The target is an ASCH domain-containing protein from Lactobacillaceae.

Target sequence: MCQIEDEVYDPFLPTLLISLHEEYVKEILTGQKVIEYRRRFFKDSFQAFVYTTGNNGGIQLFIKCAPLIRNNAKALAQIGREIQNDNYDEIYDYFMPKDDGCIIPILKSCAVKKVSLNQLRTVLPQIVIPQSYLFLDRPDKKDLLDFLLKQEYDDLIVNEWDERFAKIKKIVASNK

Starting minibinder sequence: EYYFTISSYDGYSIEDQVEDYFVEELGKSDDDIYASYVEEDKDGNPLFVIEDFDDNKYYFKLQ

The two are predicted to dock like this:
Amino acid sequence: MCQIEDEVYDPFLPTLLISLHEEYVKEILTGQKVIEYRRRFFKDSFQAFVYTTGNNGGIQLFIKCAPLIRNNAKALAQIGREIQNDNYDEIYDYFMPKDDGCIIPILKSCAVKKVSLNQLRTVLPQIVIPQSYLFLDRPDKKDLLDFLLKQEYDDLIVNEWDERFAKIKKIVASNK
Amino acid sequence: EYYFTISSYDGYSIEDQVEDYFVEELGKSDDDIYASYVEEDKDGNPLFVIEDFDDNKYYFKLQ
């Protein structure tokens, strides 16, 4: 088993902590989910440890993401339907109050041996699990980041984003 | 430390509304957000927090 630091981590890429519901974490780990929907998010490329929310929560996933693609609700719903067969109306309604949002392409994902909330707090007692995100790339988070980077990973998935982007290119161009 | 009370509105999550206030009312940018999370105040009520890259904390309560 290889550690995150050795094979998948890019020291020049911002490193975030984010949280997702268990269902979405499972979909990413199986390659079914290759985009994340957000109304607002960090705009550039990043890598992230993903905390699975719930009673048996913990960090189980590491992902690498391309810069977000911002658009209106119609375009984003069309993209979601085309890329991963998501329900158009659900996506549309999610974005419609402001008719504005983004998708975050998930380029790579891998499973991390689960790190519980108790383990995280042993390393950094005051760590909070973010509602949106937090950066791990600060001196006060160094011990936690170093700990997470030494975790073993498995089941690396590389999503073919260039192929998927080709399918939505006209949607992005025509609805902007 | 900065403290704000905001009125909620329909259609968006509470964290989206806090970030909307931060950007739209306080004149900040999404790029100013180092961390966005929730704490509990001493009474157990949610206290929403945004940290910027200059170690400033912005606290938000909903009414």
């Amino acid at each position: 088993m290889c550690q995150i630091e050795d094979e998948v981590y890019d020291p020049f890429l911002p490193t975030l902590l984010i949280s997702l519901h268990e269902e979405y974490v499972k979909e990413i780990l199986t390659g079914q989910k290759v985009i994340e929907y957000r109304r607002r998010f960090f705009k550039d490329s990043f890598q992230a440890f993903v905390y699975t929310t719930g009673n048996n929560g913990g960090i189980q996933l590491f992902i690498k993401c391309a810069p977000l693609i911002r658009n209106n609700a119609k375009a984003l719903a069309q993209i979601g339907r085309e890329i991963q067969n998501d329900n158009y109306d659900e996506i549309y309604d999610y974005f419609m109050p402001k008719d504005d949002g983004c998708i975050i392409p998930i380029l790579k994902s891998c499973a991390v041996k689960k790190v519980s909330l108790n383990q995280l707090r042993t390393v950094l007692p005051q760590i909070v699990i973010p509602q949106s995100y937090l950066f791990l790339d600060r001196p006060d988070k160094k011990d936690l980041l170093d700990f997470l980077l030494k975790q073993e990973y498995d089941d690396l998935i590389v999503n073919e984003w260039d192929e998927r982007f080709a399918k939505i290119k006209k949607i992005v161009a025509s609805n902007k | 430390e900065y403290y704000f009370t905001i009125s909620s509105y329909d259609g968006y999550s509470i964290e989206d509304q806090v970030e909307d206030y931060f950007v739209e009312e306080l004149g900040k940018s999404d790029d100013d957000i180092y961390a966005s999370y929730v704490e509990e105040d001493k009474d157990g009520n949610p206290l929403f927090v945004i940290e910027d890259f200059d170690d400033n904390k912005y606290y938000f309560k909903l009414q």

All structures and binding changes described here are computational predictions, not laboratory measurements.

E19M+V38A appears beneficial to predicted binding, and this mutant becomes the current lead. Binder Glu19, in the first helix, hydrogen-bonds to target Ser132, whereas Met19 lies against target Arg40, as binder Asp30 now also does. In the binder's second strand, Ala38 keeps the valine's contact with target Gln131. Methionine may suit the aliphatic stem of the arginine, but this mutant does not separate the two substitutions.

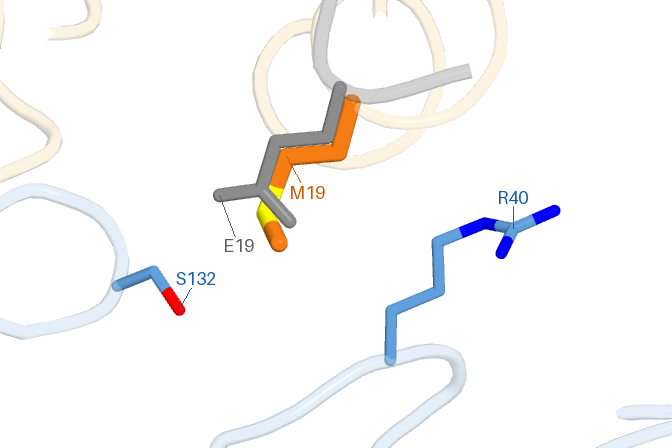
E19M beside target Arg40 and Ser132, with the old side chain in gray, the new one in orange and target residues in blue. These views use one predicted model apiece and draw its polar contacts as dashes; the discussion ignores those that don't recur across predictions.

Y12W+E15N+D16W+E24Q is predicted to make the binder looser than the current lead. In the binder, Trp12 loses the tyrosine's hydrogen bond to the target Lys98 backbone, while Asn15 still touches target Gln131. Binder Trp16 reaches target Arg38 and Tyr94 but gives up a salt bridge to Arg39, and binder Gln24 forfeits those to target Arg40 and Lys98. Added aromatic surface probably cannot replace charge pairing on this basic patch.

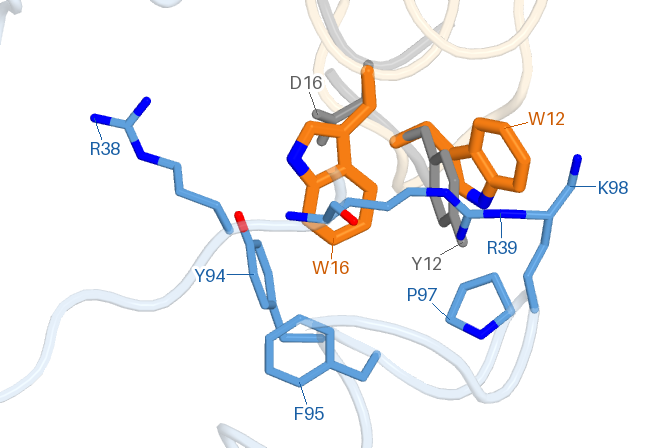
Y12W+D16W with target Arg38, Arg39, Tyr94, Pro97 and Lys98.

With Y37H+A38Q in place, the binder is expected to underperform the current lead. These second-strand positions still touch target Val128 and Gln131, respectively, so the contacts do not explain the decline.

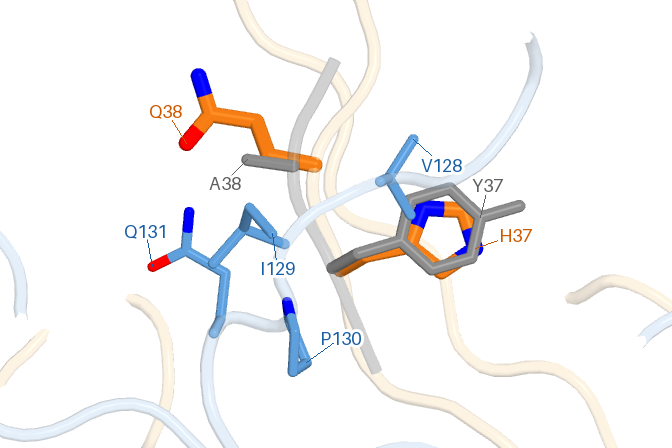
Y37H+A38Q with target Val128 through Gln131.

M19D appears detrimental to modelled binding. Binder Asp19 recovers the hydrogen bond to target Ser132 but loses the packing against Arg40. As the only substitution, it suggests that this packing is worth more than the polar contact.

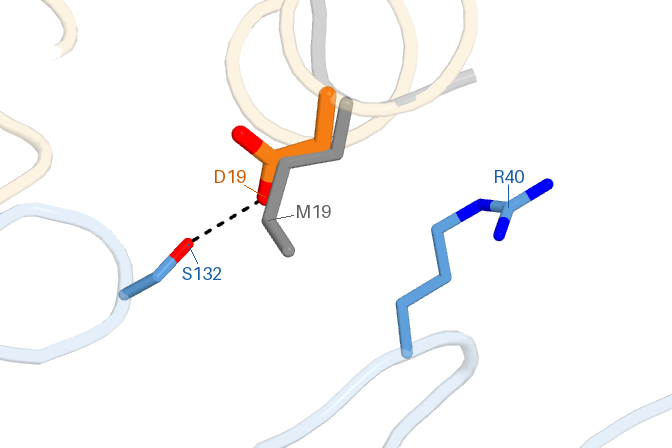
M19D with target Arg40 and Ser132.

Y34I+A38F likely leaves predicted binding neither tighter nor looser than that of the current lead. In the second strand, binder Ile34 retains the backbone hydrogen bond to target Phe135 and the contacts with Phe135 and Arg138. Binder Phe38 still meets target Gln131, now joined by binder Phe48, while binder Tyr12 loses its hydrogen bond to target Lys98. Neither substitution is kept.

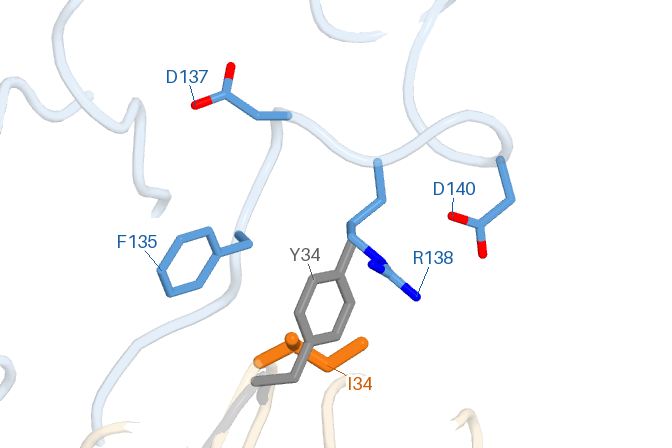
Y34I with target Phe135, Asp137, Arg138 and Asp140.

With D31N in place, the binder is predicted to outperform the current lead, and replaces it. Binder Asp31, in a loop, forms a salt bridge with target Lys43. Asn31 stays against that lysine, hydrogen-bonds to its backbone and to target Asp44, and also contacts target Phe42. The gain plausibly arises because an amide can donate hydrogen bonds and avoids placing a negative charge beside Asp44.

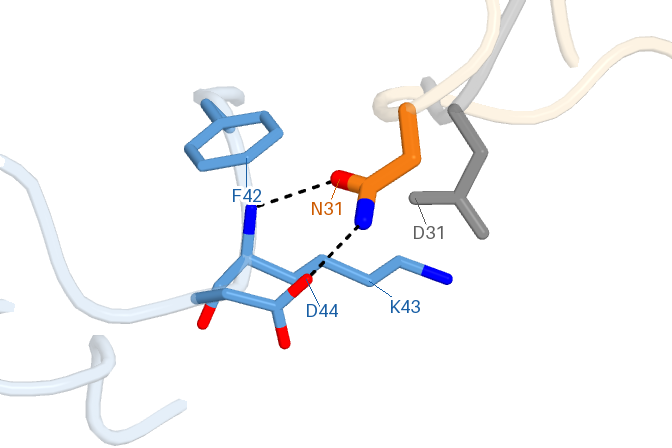
D31N with target Phe42, Lys43 and Asp44.

D20W+N31Y+I33W+Y37W appears severely detrimental to predicted binding. The mutant cannot be placed reliably on the target, so its contacts are unknown. Bulky aromatics replace binder Asp20, which pairs with target Arg40 and Lys98, the hydrogen-bonding Asn31, and the binder residues resting on target Tyr133 and Val128. Lost polar contacts and crowding are both possible causes.

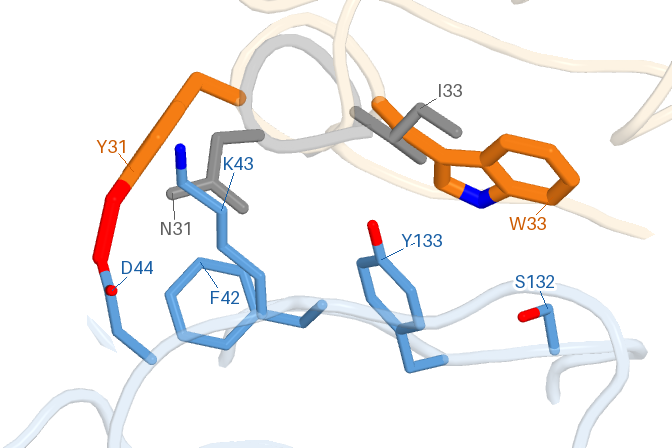
N31Y+I33W with target Phe42, Lys43, Asp44, Ser132 and Tyr133.

E15A+Y34D is expected to make the binder tighter than the current lead, and both substitutions are carried forward. Binder Asp34 gives up the tyrosine's packing against target Phe135 and its hydrogen bonds to Asp140 and Lys141, but keeps the backbone pairing and gains a salt bridge to target Arg138. Binder Phe53 now also rests on that arginine, while binder Ala15 only grazes target Gln131. The new charge pair is a plausible cause, although E15A may contribute.

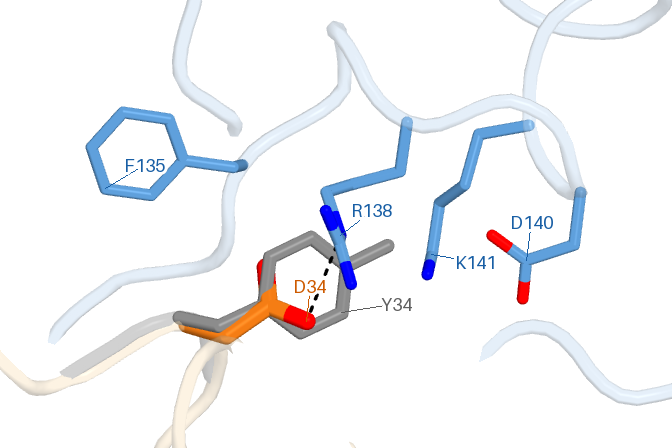
Y34D with target Phe135, Arg138, Asp140 and Lys141.

With S29D+S36V in place, the modelled binder outperforms the current lead and succeeds it. Binder Ser29, in a loop, scarcely reaches target Lys43, whereas Asp29 forms a salt bridge with it, restoring the kind of pairing that D31N removed. Binder Val36 preserves the backbone hydrogen bonds to target Gln131 and Tyr133 and adds contact with Ser132. Either the charge pair or valine's packing and preference for strands could account for the gain.

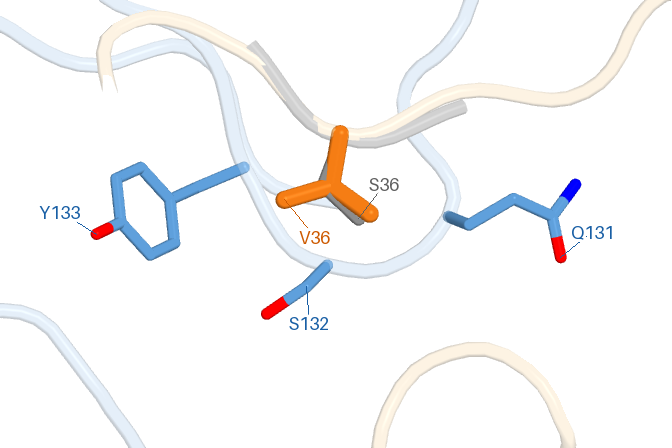
S36V with target Gln131, Ser132 and Tyr133.

M19T appears detrimental to computed binding. Binder Thr19 still touches target Arg40, but binder Asp30 loses its packing against target Lys43. Together with M19D, this suggests that the position prefers a long, flexible, nonpolar side chain. Threonine and aspartate are also poorer helix formers than methionine.

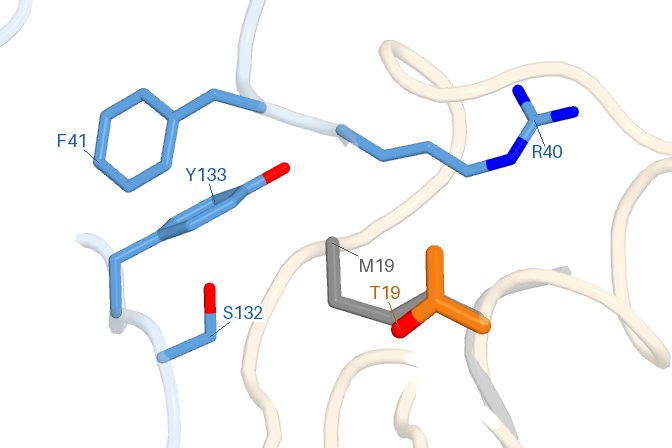
M19T with target Arg40, Phe41, Ser132 and Tyr133.

F53S is predicted to give a looser binder than the current lead. Binder Phe53, in a loop, lies against target Phe135 and Arg138, whereas serine makes no lasting contact. Arg138 also loses its packing with binder Asp34 and its salt bridge with binder Asp55, and new contacts at target Ser132 and Tyr133 do not compensate. The ring may therefore help hold the arginine near its acidic partners.

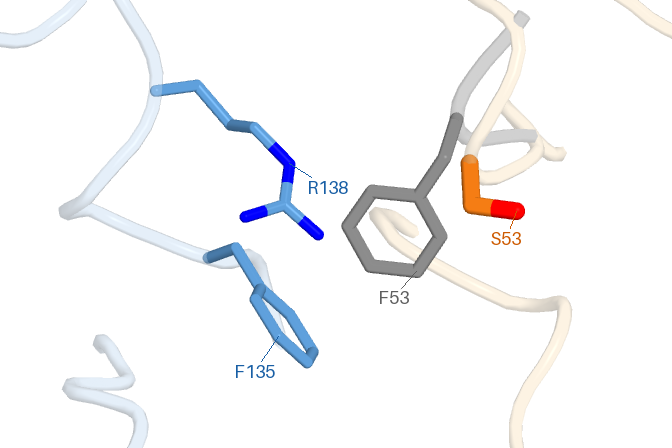
F53S with target Phe135 and Arg138.

With Y9I+D10P in place, the binder roughly matches the current lead in the predictions, and the mutant is not adopted. Binder position 9 loses a marginal contact with target Lys98, and position 10 has no stable partner before or after, consistent with a peripheral stretch of loop. The hydrogen bond from binder Tyr12 to the Lys98 backbone again disappears without evident cost.

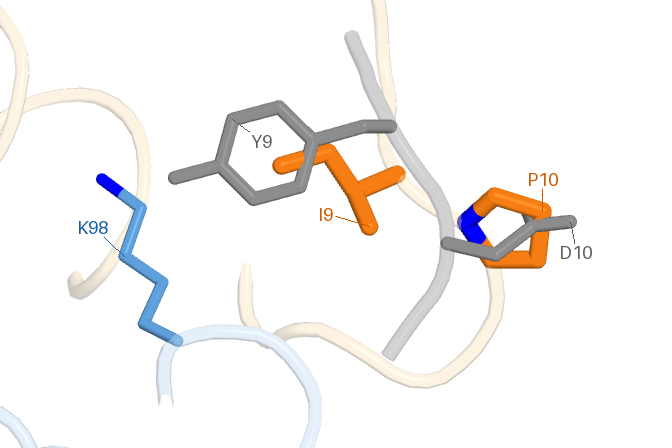
Y9I+D10P with target Lys98.

M19H+N31W+D34L+D55A appears strongly detrimental to modelled binding. Binder His19 still meets target Arg40, but binder Trp31 loses the hydrogen bonds to target Lys43 and Asp44 and the contact with Phe42. Binder Leu34 and Ala55 cannot form salt bridges with target Arg138, which pairs with binder Glu51 instead and parts from binder Phe53. Disrupting both polar sites probably outweighs an added backbone hydrogen bond between binder Val36 and target Ser132, although no single substitution can be blamed.

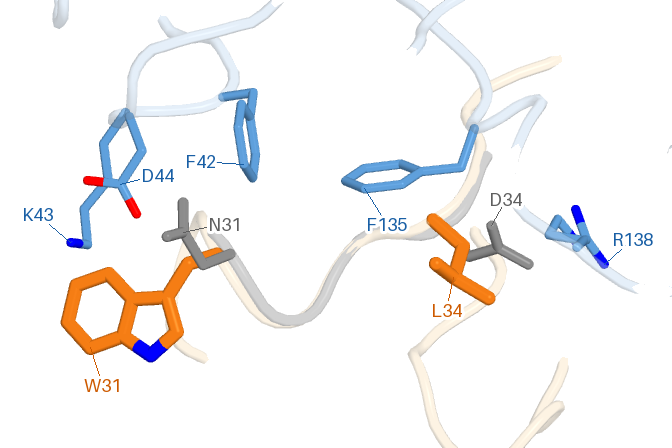
N31W+D34L with target Phe42, Lys43, Asp44, Phe135 and Arg138.

Y9I+D10P+I14A+D20E likely tightens predicted binding, and this mutant becomes the current lead. In the first helix, binder Glu20 keeps the aspartate's salt bridges to target Arg40 and Lys98 and, being longer, also packs against both. Binder Ile9 and Pro10 only brush target Lys98 and Pro97, respectively, binder position 14 has no persistent target contact, and binder Tyr12 loses its hydrogen bond. Because Y9I+D10P alone is about neutral, D20E is the most plausible contributor, though I14A or a combined effect cannot be excluded.

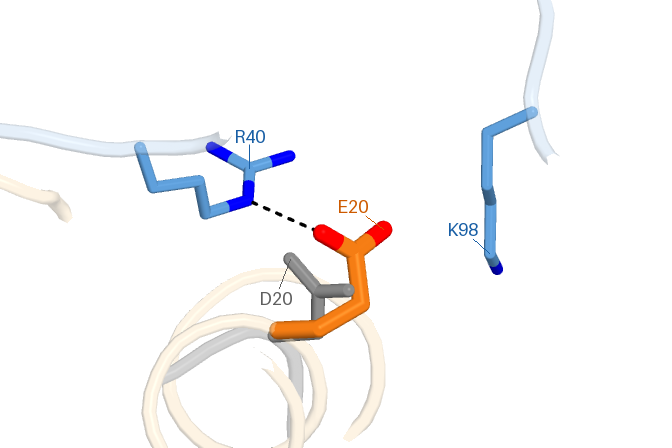
D20E with target Arg40 and Lys98.

With I9V+D52L in place, the binder is computed to underperform the current lead. Binder Val9 loses a glancing contact with target Lys98, and position 52, in the third strand, engages the target in neither form. Elsewhere, binder Phe53 gains a backbone hydrogen bond to target Arg138, but binder Glu20 and Asp29 lose their salt bridges to target Arg40 and Lys43, respectively, and binder Asp30 no longer packs against Arg40. The effect may thus be indirect.

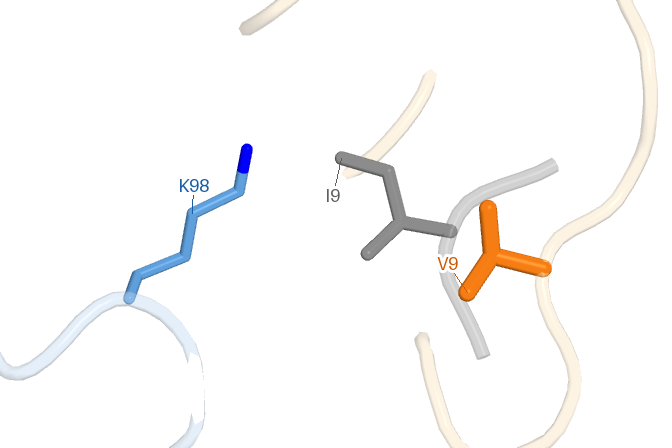
I9V with target Lys98.

Y12R+F53Y appears detrimental to predicted binding. Binder Tyr12 rests against target Arg39 and Lys98, whereas Arg12 loses the lysine contact and brings a positive charge close to Arg39. Binder Gly11 also loses its backbone hydrogen bond to Arg39, and binder Glu20 its salt bridge to target Arg40. Binder Tyr53 retains the phenylalanine's contacts and adds a backbone hydrogen bond to target Arg138, so repulsion at position 12 is the likelier cause, though it is not isolated.

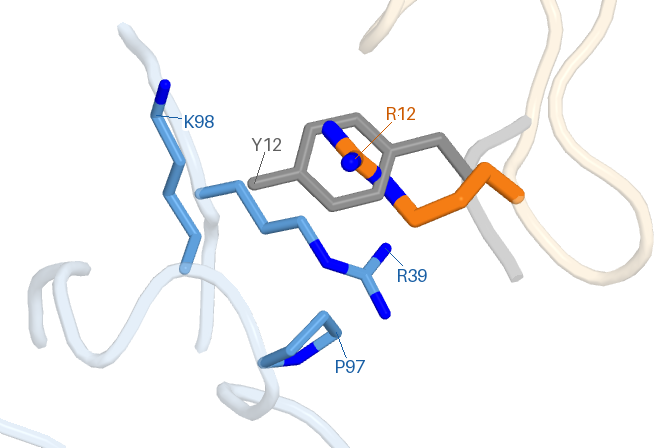
Y12R with target Arg39, Pro97 and Lys98.

The best design overall carries Y9I+D10P+I14A+E15A+E19M+D20E+S29D+D31N+Y34D+S36V+V38A. It is predicted to bind far better than the starting design, and its interface is modelled with confidence.

Final sequence: EYYFTISSIPGYSAADQVMEYFVEELGKDDNDIDAVYAEEDKDGNPLFVIEDFDDNKYYFKLQ

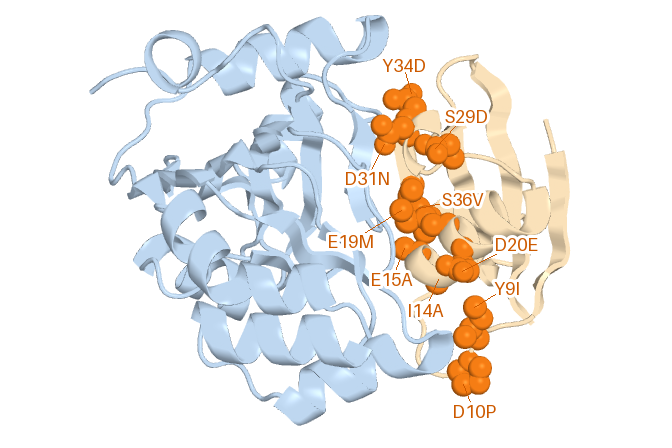
The whole final complex, with the target in pale blue, the binder in pale orange and side chains that differ from the start as orange spheres.

The predictions favor a binder that pairs a strand with the target and surrounds the nearby basic residues with acids. The backbones of binder positions 34 and 36 hydrogen-bond to target Gln131, Tyr133 and Phe135. Among the binder's acids, Asp16 pairs with target Arg39; Glu20, Glu24 and Asp30 with target Arg40; Glu20 also with target Lys98; Asp29 with target Lys43; and Asp34 and Asp55 with target Arg138. Support for these acids comes from contacts and combined substitutions. Single substitutions more directly favor three uncharged binder residues: a long nonpolar Met19 against target Arg40, a hydrogen-bonding Asn31 beside target Lys43 and Asp44, and an aromatic Phe53 against target Phe135 and Arg138. The predictions disfavor short polar side chains at binder positions 19 and 53 and, with less certain attribution, a positive charge at 12, bulky aromatics at 31, and neutral replacements for the acids at 16, 20, 24, 34 and 55.